Editing a minibinder against a bacterial RNA-binding protein

The starting design is a helical minibinder of 93 residues that has no reliably predicted position on its target, an RNA-binding protein from Gammaproteobacteria. Every structure and binding change described here is a computer prediction, not a laboratory observation.

Starting design: GKAERDAKLVLQFVLHQFDDKQIKVVKKVARAFEKGDKKKFKKYLKKFLKNIRKVADEEIKDEGEKKQFIQEFKDLFSDKEFLKEFAKAILAQ

Target, possibly one domain of the full protein: MEVIKTLRPGDSGTKKLTERYGDRLVCVRYRKDEAKKRRYTTIELIVDEGPVDQNKLYRLSPEERSLSVGVYIAKGDLATRKLVIEAGGVYDRLADLWRLPLGKVVKMGMVERLRQG

Modelled complex:
Amino acid sequence: MEVIKTLRPGDSGTKKLTERYGDRLVCVRYRKDEAKKRRYTTIELIVDEGPVDQNKLYRLSPEERSLSVGVYIAKGDLATRKLVIEAGGVYDRLADLWRLPLGKVVKMGMVERLRQG
Amino acid sequence: GKAERDAKLVLQFVLHQFDDKQIKVVKKVARAFEKGDKKKFKKYLKKFLKNIRKVADEEIKDEGEKKQFIQEFKDLFSDKEFLKEFAKAILAQ
């Protein structure tokens, strides 16, 4: 079946479908089967959802998840420091970095804080 | 236990937040505690809490939260079990 047009929630023509399916509606697609002389309207729905396991997104091996890495925290960032300490982070004063397993850093969303040292 | 965990948390905070002179004050608090020198303990604890207040003044806007932050350190440094574990930890540095 050939996709002729894809519409997102909020596009002209999606009002009834958006009202019916709410936030689960991903898109509406118009399709054509020229051999059969038929047209179709199809939708994509979210049927299950949950938080993303960031270890799977980075495809870390057990060995990689266990690597001790360093994350940077500014001295005035009391909230981030508290989270890292609660996660078992250990401050490396010579490097000015907090040591954690890479798997935890990824899971906590702190990859942008990684530094070499 | 709780005292060991709290000592570890405070150690990590002090090592990150304080400069070398401020860490020397913390070590003096610990040494005064171990010797049972109440006069020096009170003196150096006062200097330590002044340094904690400076952190609170710089980083915490709400006066209620600031007072609570400082009070938590006062409460911890009044606990003998915490002080025993913390002195071991900071003097090993």

All edits are to the binder. Each mutant is made from and compared with the template, meaning the best design so far.

Q: Would the Gln12Trp + Glu65Leu mutant be a stronger or a weaker candidate for binding the target?

A: Weaker, by prediction. Polar residues in the binder's first and fourth helices become hydrophobic. Neither design can be placed on the target with confidence, so contacts cannot explain the decline. The starting design remains the template.

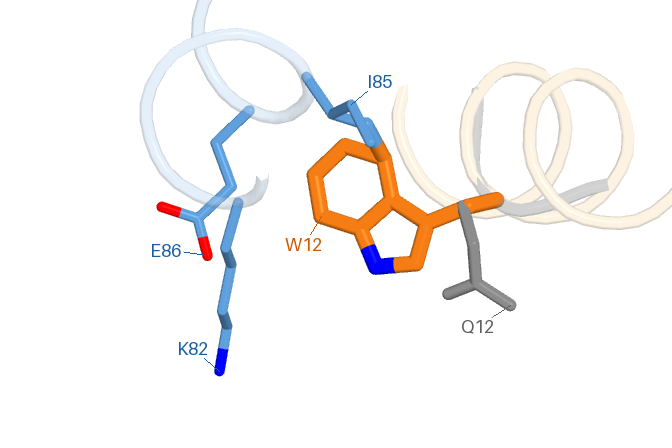
Gln12Trp, with the old binder laid onto the new pose, showing the old side chain in gray, the new one in orange and target Lys82, Ile85 and Glu86 in blue. Only one of the repeated predictions is pictured each time, with dashes for its possible hydrogen bonds; the discussion ignores those that don't recur across predictions.

Q: Is Leu9Tyr something I'd regret ordering, binding-wise?

A: No, predicted binding improves greatly. The binder now takes up a defined position, with Tyr9 of its first helix resting against target Lys82 and Ile85. A broad aromatic ring may suit this helical surface better than leucine does, covering the isoleucine while its hydroxyl tolerates water. This mutant becomes the template.

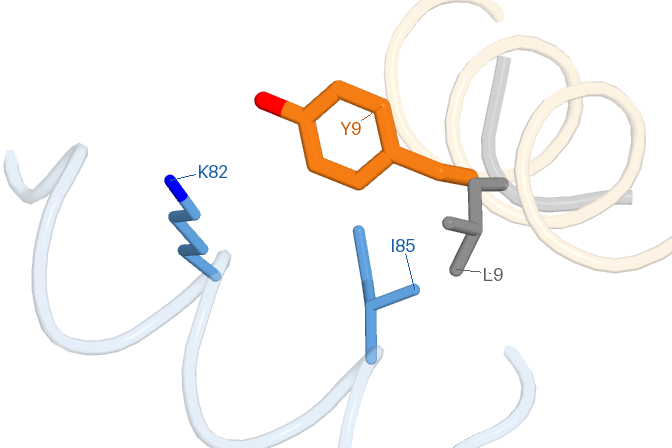
Leu9Tyr beside target Lys82 and Ile85.

Q: How does Gln17Leu change affinity for the target?

A: It is expected to lower it sharply. Binder Gln17, in the first helix, hydrogen-bonds to target Arg81, whereas leucine can only lie against target Lys75 and Arg81. Elsewhere, binder Leu15 gains packing with target Arg93, and binder Glu59 gains a salt bridge to target Arg81, but binder Tyr9 and Phe13 lose their packing with target Lys82 and Arg81, respectively. The gains apparently cannot make up for the lost hydrogen bond and ring contacts. The template stands.

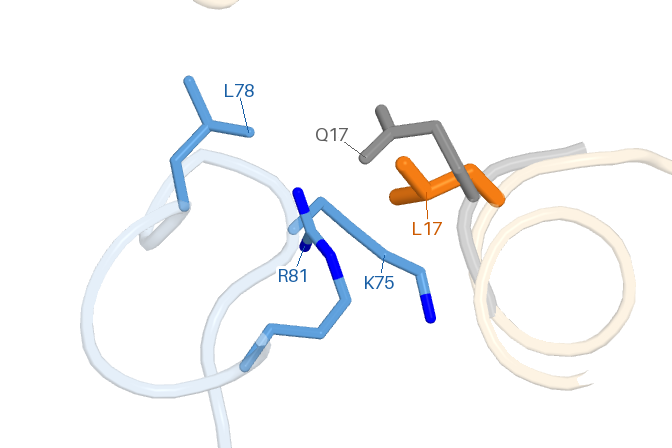
Gln17Leu with target Lys75, Leu78 and Arg81.

Q: Would Phe18Tyr + Asp20Glu make a stronger or a weaker candidate?

A: Weaker, the prediction suggests. Binder residue 18, in a loop, keeps its backbone hydrogen bond to target Arg93, and residue 20, in the second helix, keeps its salt bridge to the same arginine. The added hydroxyl or the longer acid may fit less well, but the contacts single out neither. Both edits are dropped.

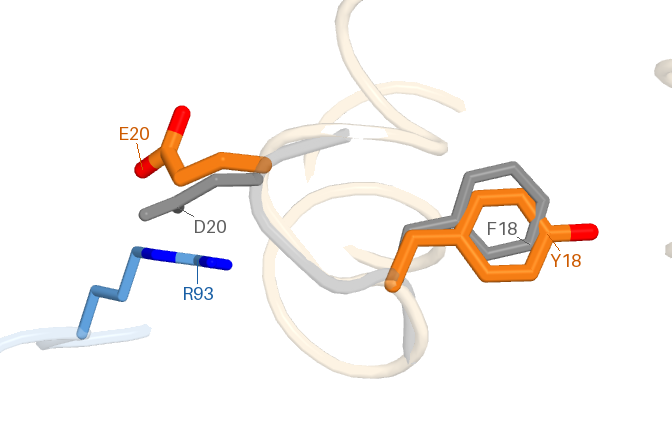
Phe18Tyr + Asp20Glu around target Arg93.

Q: Would I regret ordering Tyr9Trp?

A: Probably; modelled binding gets worse. Tryptophan still meets target Ile85 but lacks tyrosine's contact with target Lys82. Since both leucine and tryptophan fare worse here, shape seems to matter more than bulk or hydrophobicity alone. The template keeps Tyr9.

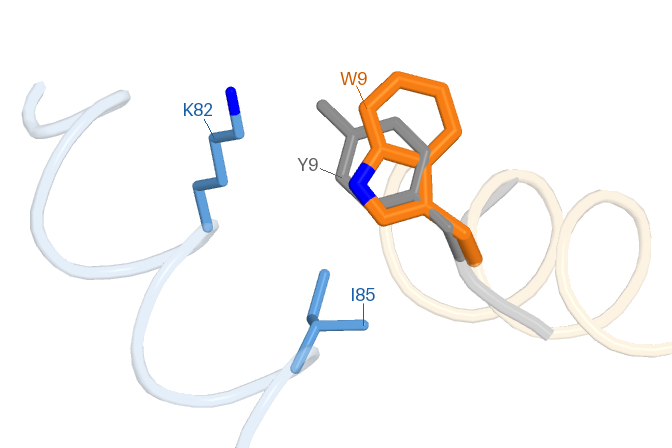
Tyr9Trp beside target Lys82 and Ile85.

Q: What does Phe13Glu do to affinity?

A: It lowers computed affinity a great deal. In the binder's first helix, Phe13 lies against target Arg81; with glutamate there, the binder has no dependable placement. An acid might look like a natural partner for arginine, but this spot appears to need the packing surface of the ring. Phe13 stays.

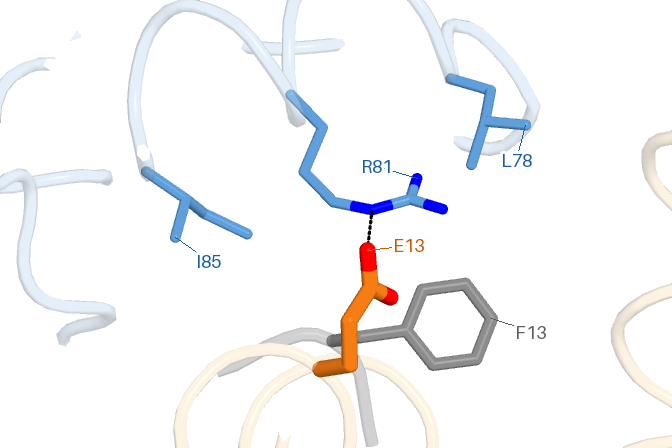
Phe13Glu with target Leu78, Arg81 and Ile85.

Q: Is Phe13Tyr + Phe18Met a stronger or a weaker candidate for binding?

A: Much weaker, as modelled. Binder Tyr13 still leans on target Arg81, and binder Met18 retains the backbone hydrogen bond to target Arg93. The contacts do not account for so large a loss, and neither edit can be blamed individually. The template keeps both phenylalanines.

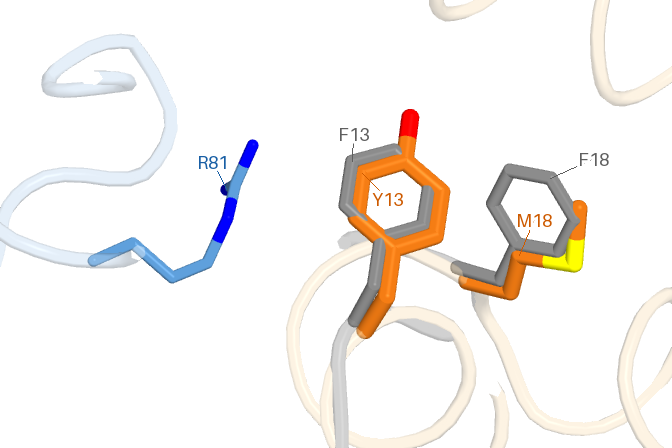
Phe13Tyr + Phe18Met with target Arg81.

Q: Is Gln17Glu an order I'd regret?

A: Probably; predicted binding gets far worse. The template's hydrogen bond to target Arg81 gives way to an uncertain arrangement of the whole binder. Glutamate has nearly the shape of glutamine, which suggests that the neutral amide matters, even beside a positive charge. The edit is discarded.

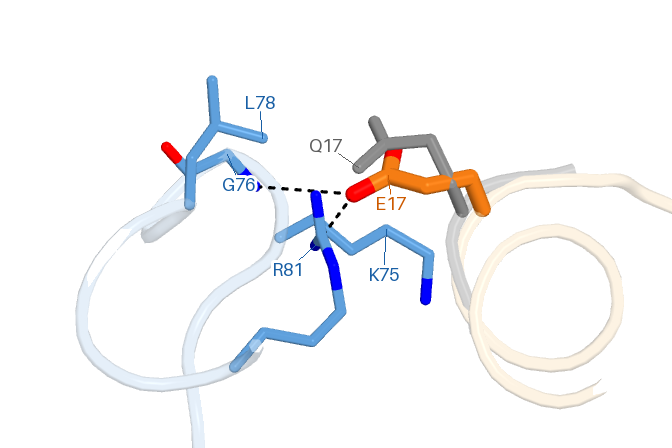
Gln17Glu with target Lys75, Gly76, Leu78 and Arg81.

Q: How does Leu15Arg change affinity?

A: It is predicted to lower it steeply. Binder Leu15, in the first helix, makes a backbone hydrogen bond to target Arg93, while the mutant finds no settled position. Arginine has the same backbone atoms, so the trouble may be a long, positive side chain near the target's own arginine. Leu15 is retained.

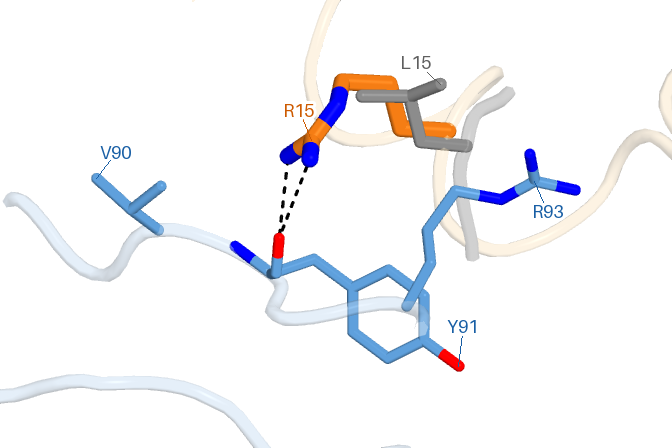
Leu15Arg with target Val90, Tyr91 and Arg93.

Q: Would the Asp20Phe mutant bind more strongly or more weakly?

A: Far more weakly, by prediction. Binder Asp20 forms a salt bridge with target Arg93, which phenylalanine only grazes. Losing the charge pair with little packing in return is the likely cost. The template is unchanged.

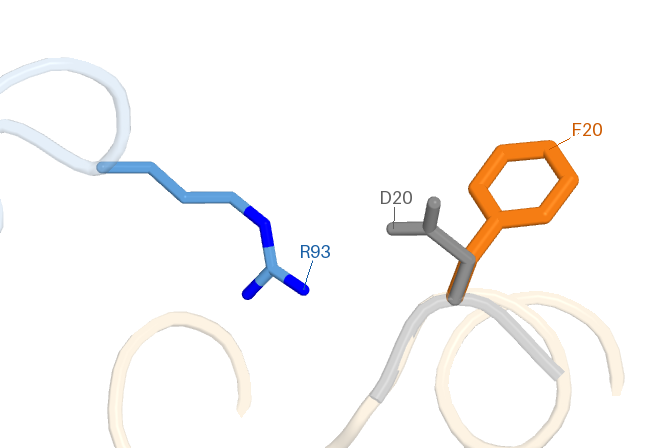
Asp20Phe beside target Arg93.

Q: Binding-wise, would I be sorry to have ordered Glu59His?

A: No, computed binding improves. At this position in the binder's third helix, both side chains sit against target Gly76 and Leu78, so no new partner explains the gain. A largely neutral ring may simply suit that uncharged patch better than a carboxylate. His59 joins Tyr9 in the template.

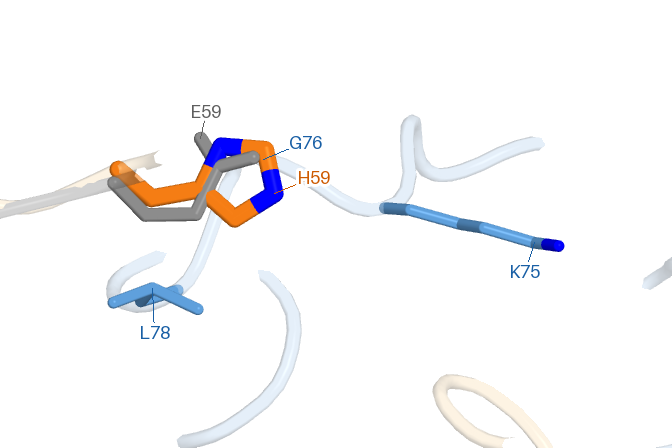
Glu59His with target Lys75, Gly76 and Leu78.

Q: How does Asp20Gln affect affinity for the target?

A: It is expected to lower it. Glutamine is polar but uncharged, and the salt bridge to target Arg93 dwindles to a marginal contact. Together with the phenylalanine result, this points to a need for negative charge. The template keeps Asp20.

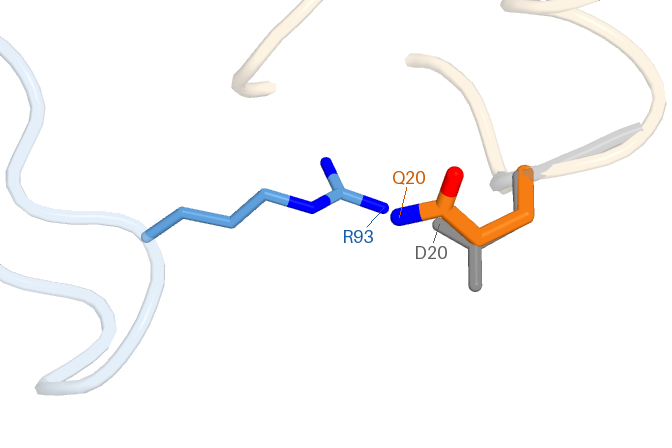
Asp20Gln beside target Arg93.

Q: Would Gln12Pro + Ile23Met be a stronger or a weaker candidate?

A: Much weaker, according to the prediction. Binder Gln12 nestles among target Ile85, Val90 and Trp98 and hydrogen-bonds to the backbone of target Tyr91, while binder Ile23, in the second helix, just brushes target Arg93. The mutant cannot be placed reliably. Proline is the likelier culprit, since it removes the amide and tends to break helices, but the edits are not tested apart. Neither is kept.

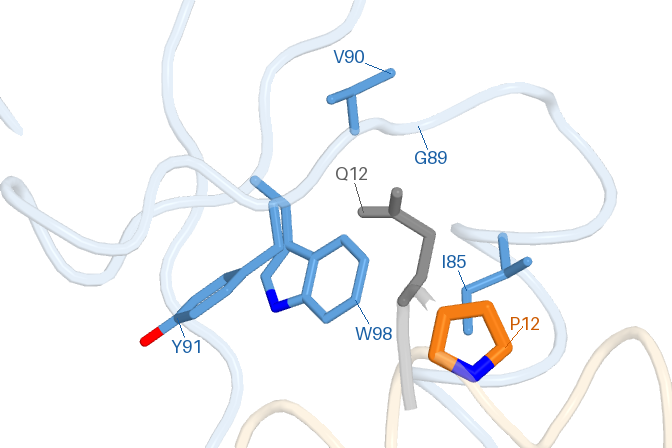
Gln12Pro, with the mutant laid onto the earlier design's pose, near target Ile85, Gly89, Val90, Tyr91 and Trp98.

Q: Is Lys38Glu + Leu49Met something I'd regret ordering?

A: Not really; predicted binding is about the same. Both positions lie in the binder's third helix and make no lasting contact with the target before or after, which probably explains why even a charge reversal is tolerated. The template stays as it is.

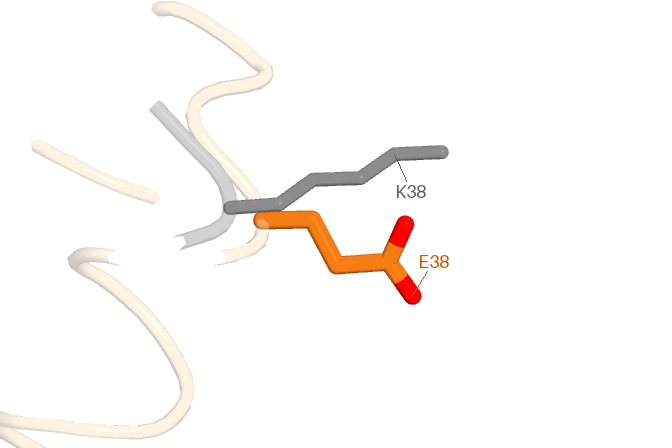
Lys38Glu, with no target residue close enough to draw.

Q: How does Ser78Lys change affinity?

A: It leaves modelled affinity roughly unchanged. Neither side chain at this position in the binder's fourth helix steadily engages the target. Binder Tyr9 loses its packing with target Lys82, hinting that this particular contact is dispensable. The edit is not carried forward.

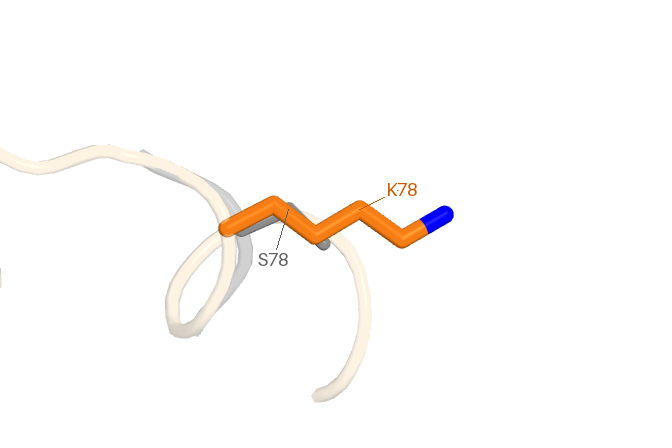
Ser78Lys, with no target residue near enough to show.

Q: Would Gln17Asn give a stronger or a weaker binder?

A: A far weaker one, as computed. Asparagine keeps the amide but is one carbon shorter, and the binder no longer has a clear position. It may fall short of target Arg81. With leucine and glutamate also failing, the position seems to need both glutamine's reach and its neutral amide. Gln17 stays.

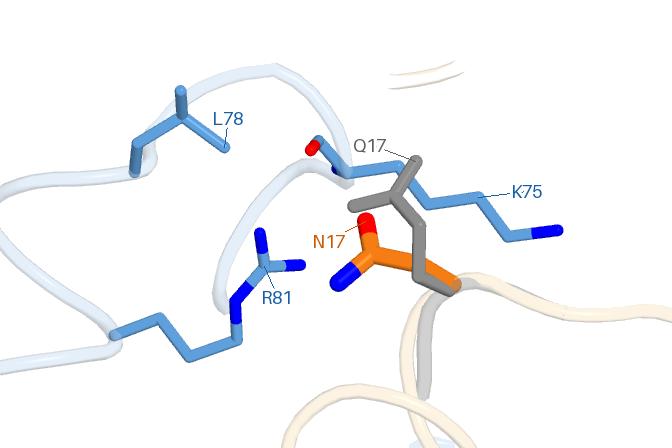
Gln17Asn, with the mutant laid onto the earlier design's pose, near target Lys75, Leu78 and Arg81.

Q: Would I regret ordering Lys8Asn + Ile23Leu?

A: No, it is predicted to improve binding. In the binder's first helix, Lys8 has no persistent target contact, while Asn8 lightly touches target Ile85. Binder residue 23 only skims target Arg93 in either form. Packing is lost between binder Tyr9, Gln12 and His59 and target Lys82, Val90 and Leu78, respectively. These changes do not explain the gain, and neither edit can take sole credit. Both enter the template.

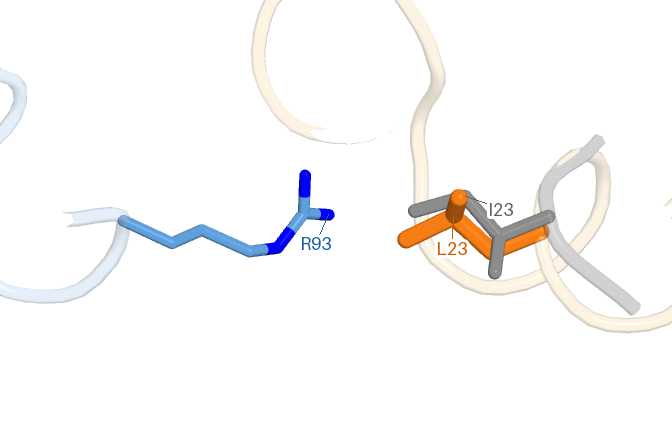
Ile23Leu beside target Arg93.

The best design overall carries Lys8Asn + Leu9Tyr + Ile23Leu + Glu59His. It is predicted to bind far better than the starting design, and its interface is modelled with confidence.

Final design: GKAERDANYVLQFVLHQFDDKQLKVVKKVARAFEKGDKKKFKKYLKKFLKNIRKVADEHIKDEGEKKQFIQEFKDLFSDKEFLKEFAKAILAQ

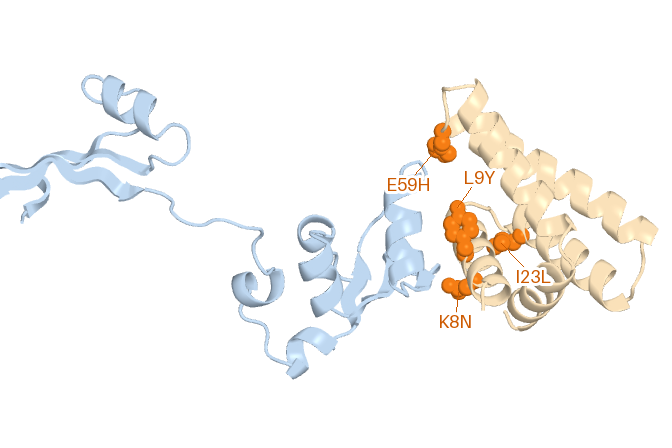
The final complex, with the target in pale blue, the binder in pale orange and the side chains that differ from the start as orange spheres.

The predictions favor a binder that lays its first helix across target Arg81, Ile85 and the neighbouring strands. Tyrosine is preferred at binder position 9, against target Ile85, while phenylalanine at 13 and glutamine at 17 engage target Arg81. Binder Gln12 rests on target Ile85 and Trp98 and bonds to the backbone of target Tyr91. Binder His16 hydrogen-bonds to target Arg81 and the Ile73 backbone, and also packs among target Lys75, Tyr91 and Trp98; it looks central, though no mutant tests it.

At one edge, target Arg93 takes backbone hydrogen bonds from binder Leu15 and Phe18 and favors an acid at binder position 20, where aspartate is retained. At the other, histidine is preferred to glutamate at binder position 59, against target Lys75 and Gly76, while binder Ile60 covers target Leu78. Binder Asn8 and Leu23 are favored as a pair.

The predictions argue against acids at binder positions 13 and 17, a shorter or nonpolar residue at 17, leucine or tryptophan at 9, arginine at 15, an uncharged residue at 20 and, probably, proline within the first helix. Although the site is rich in positive charge, they favor an acid opposite target Arg93 but rings and a neutral amide around target Arg81.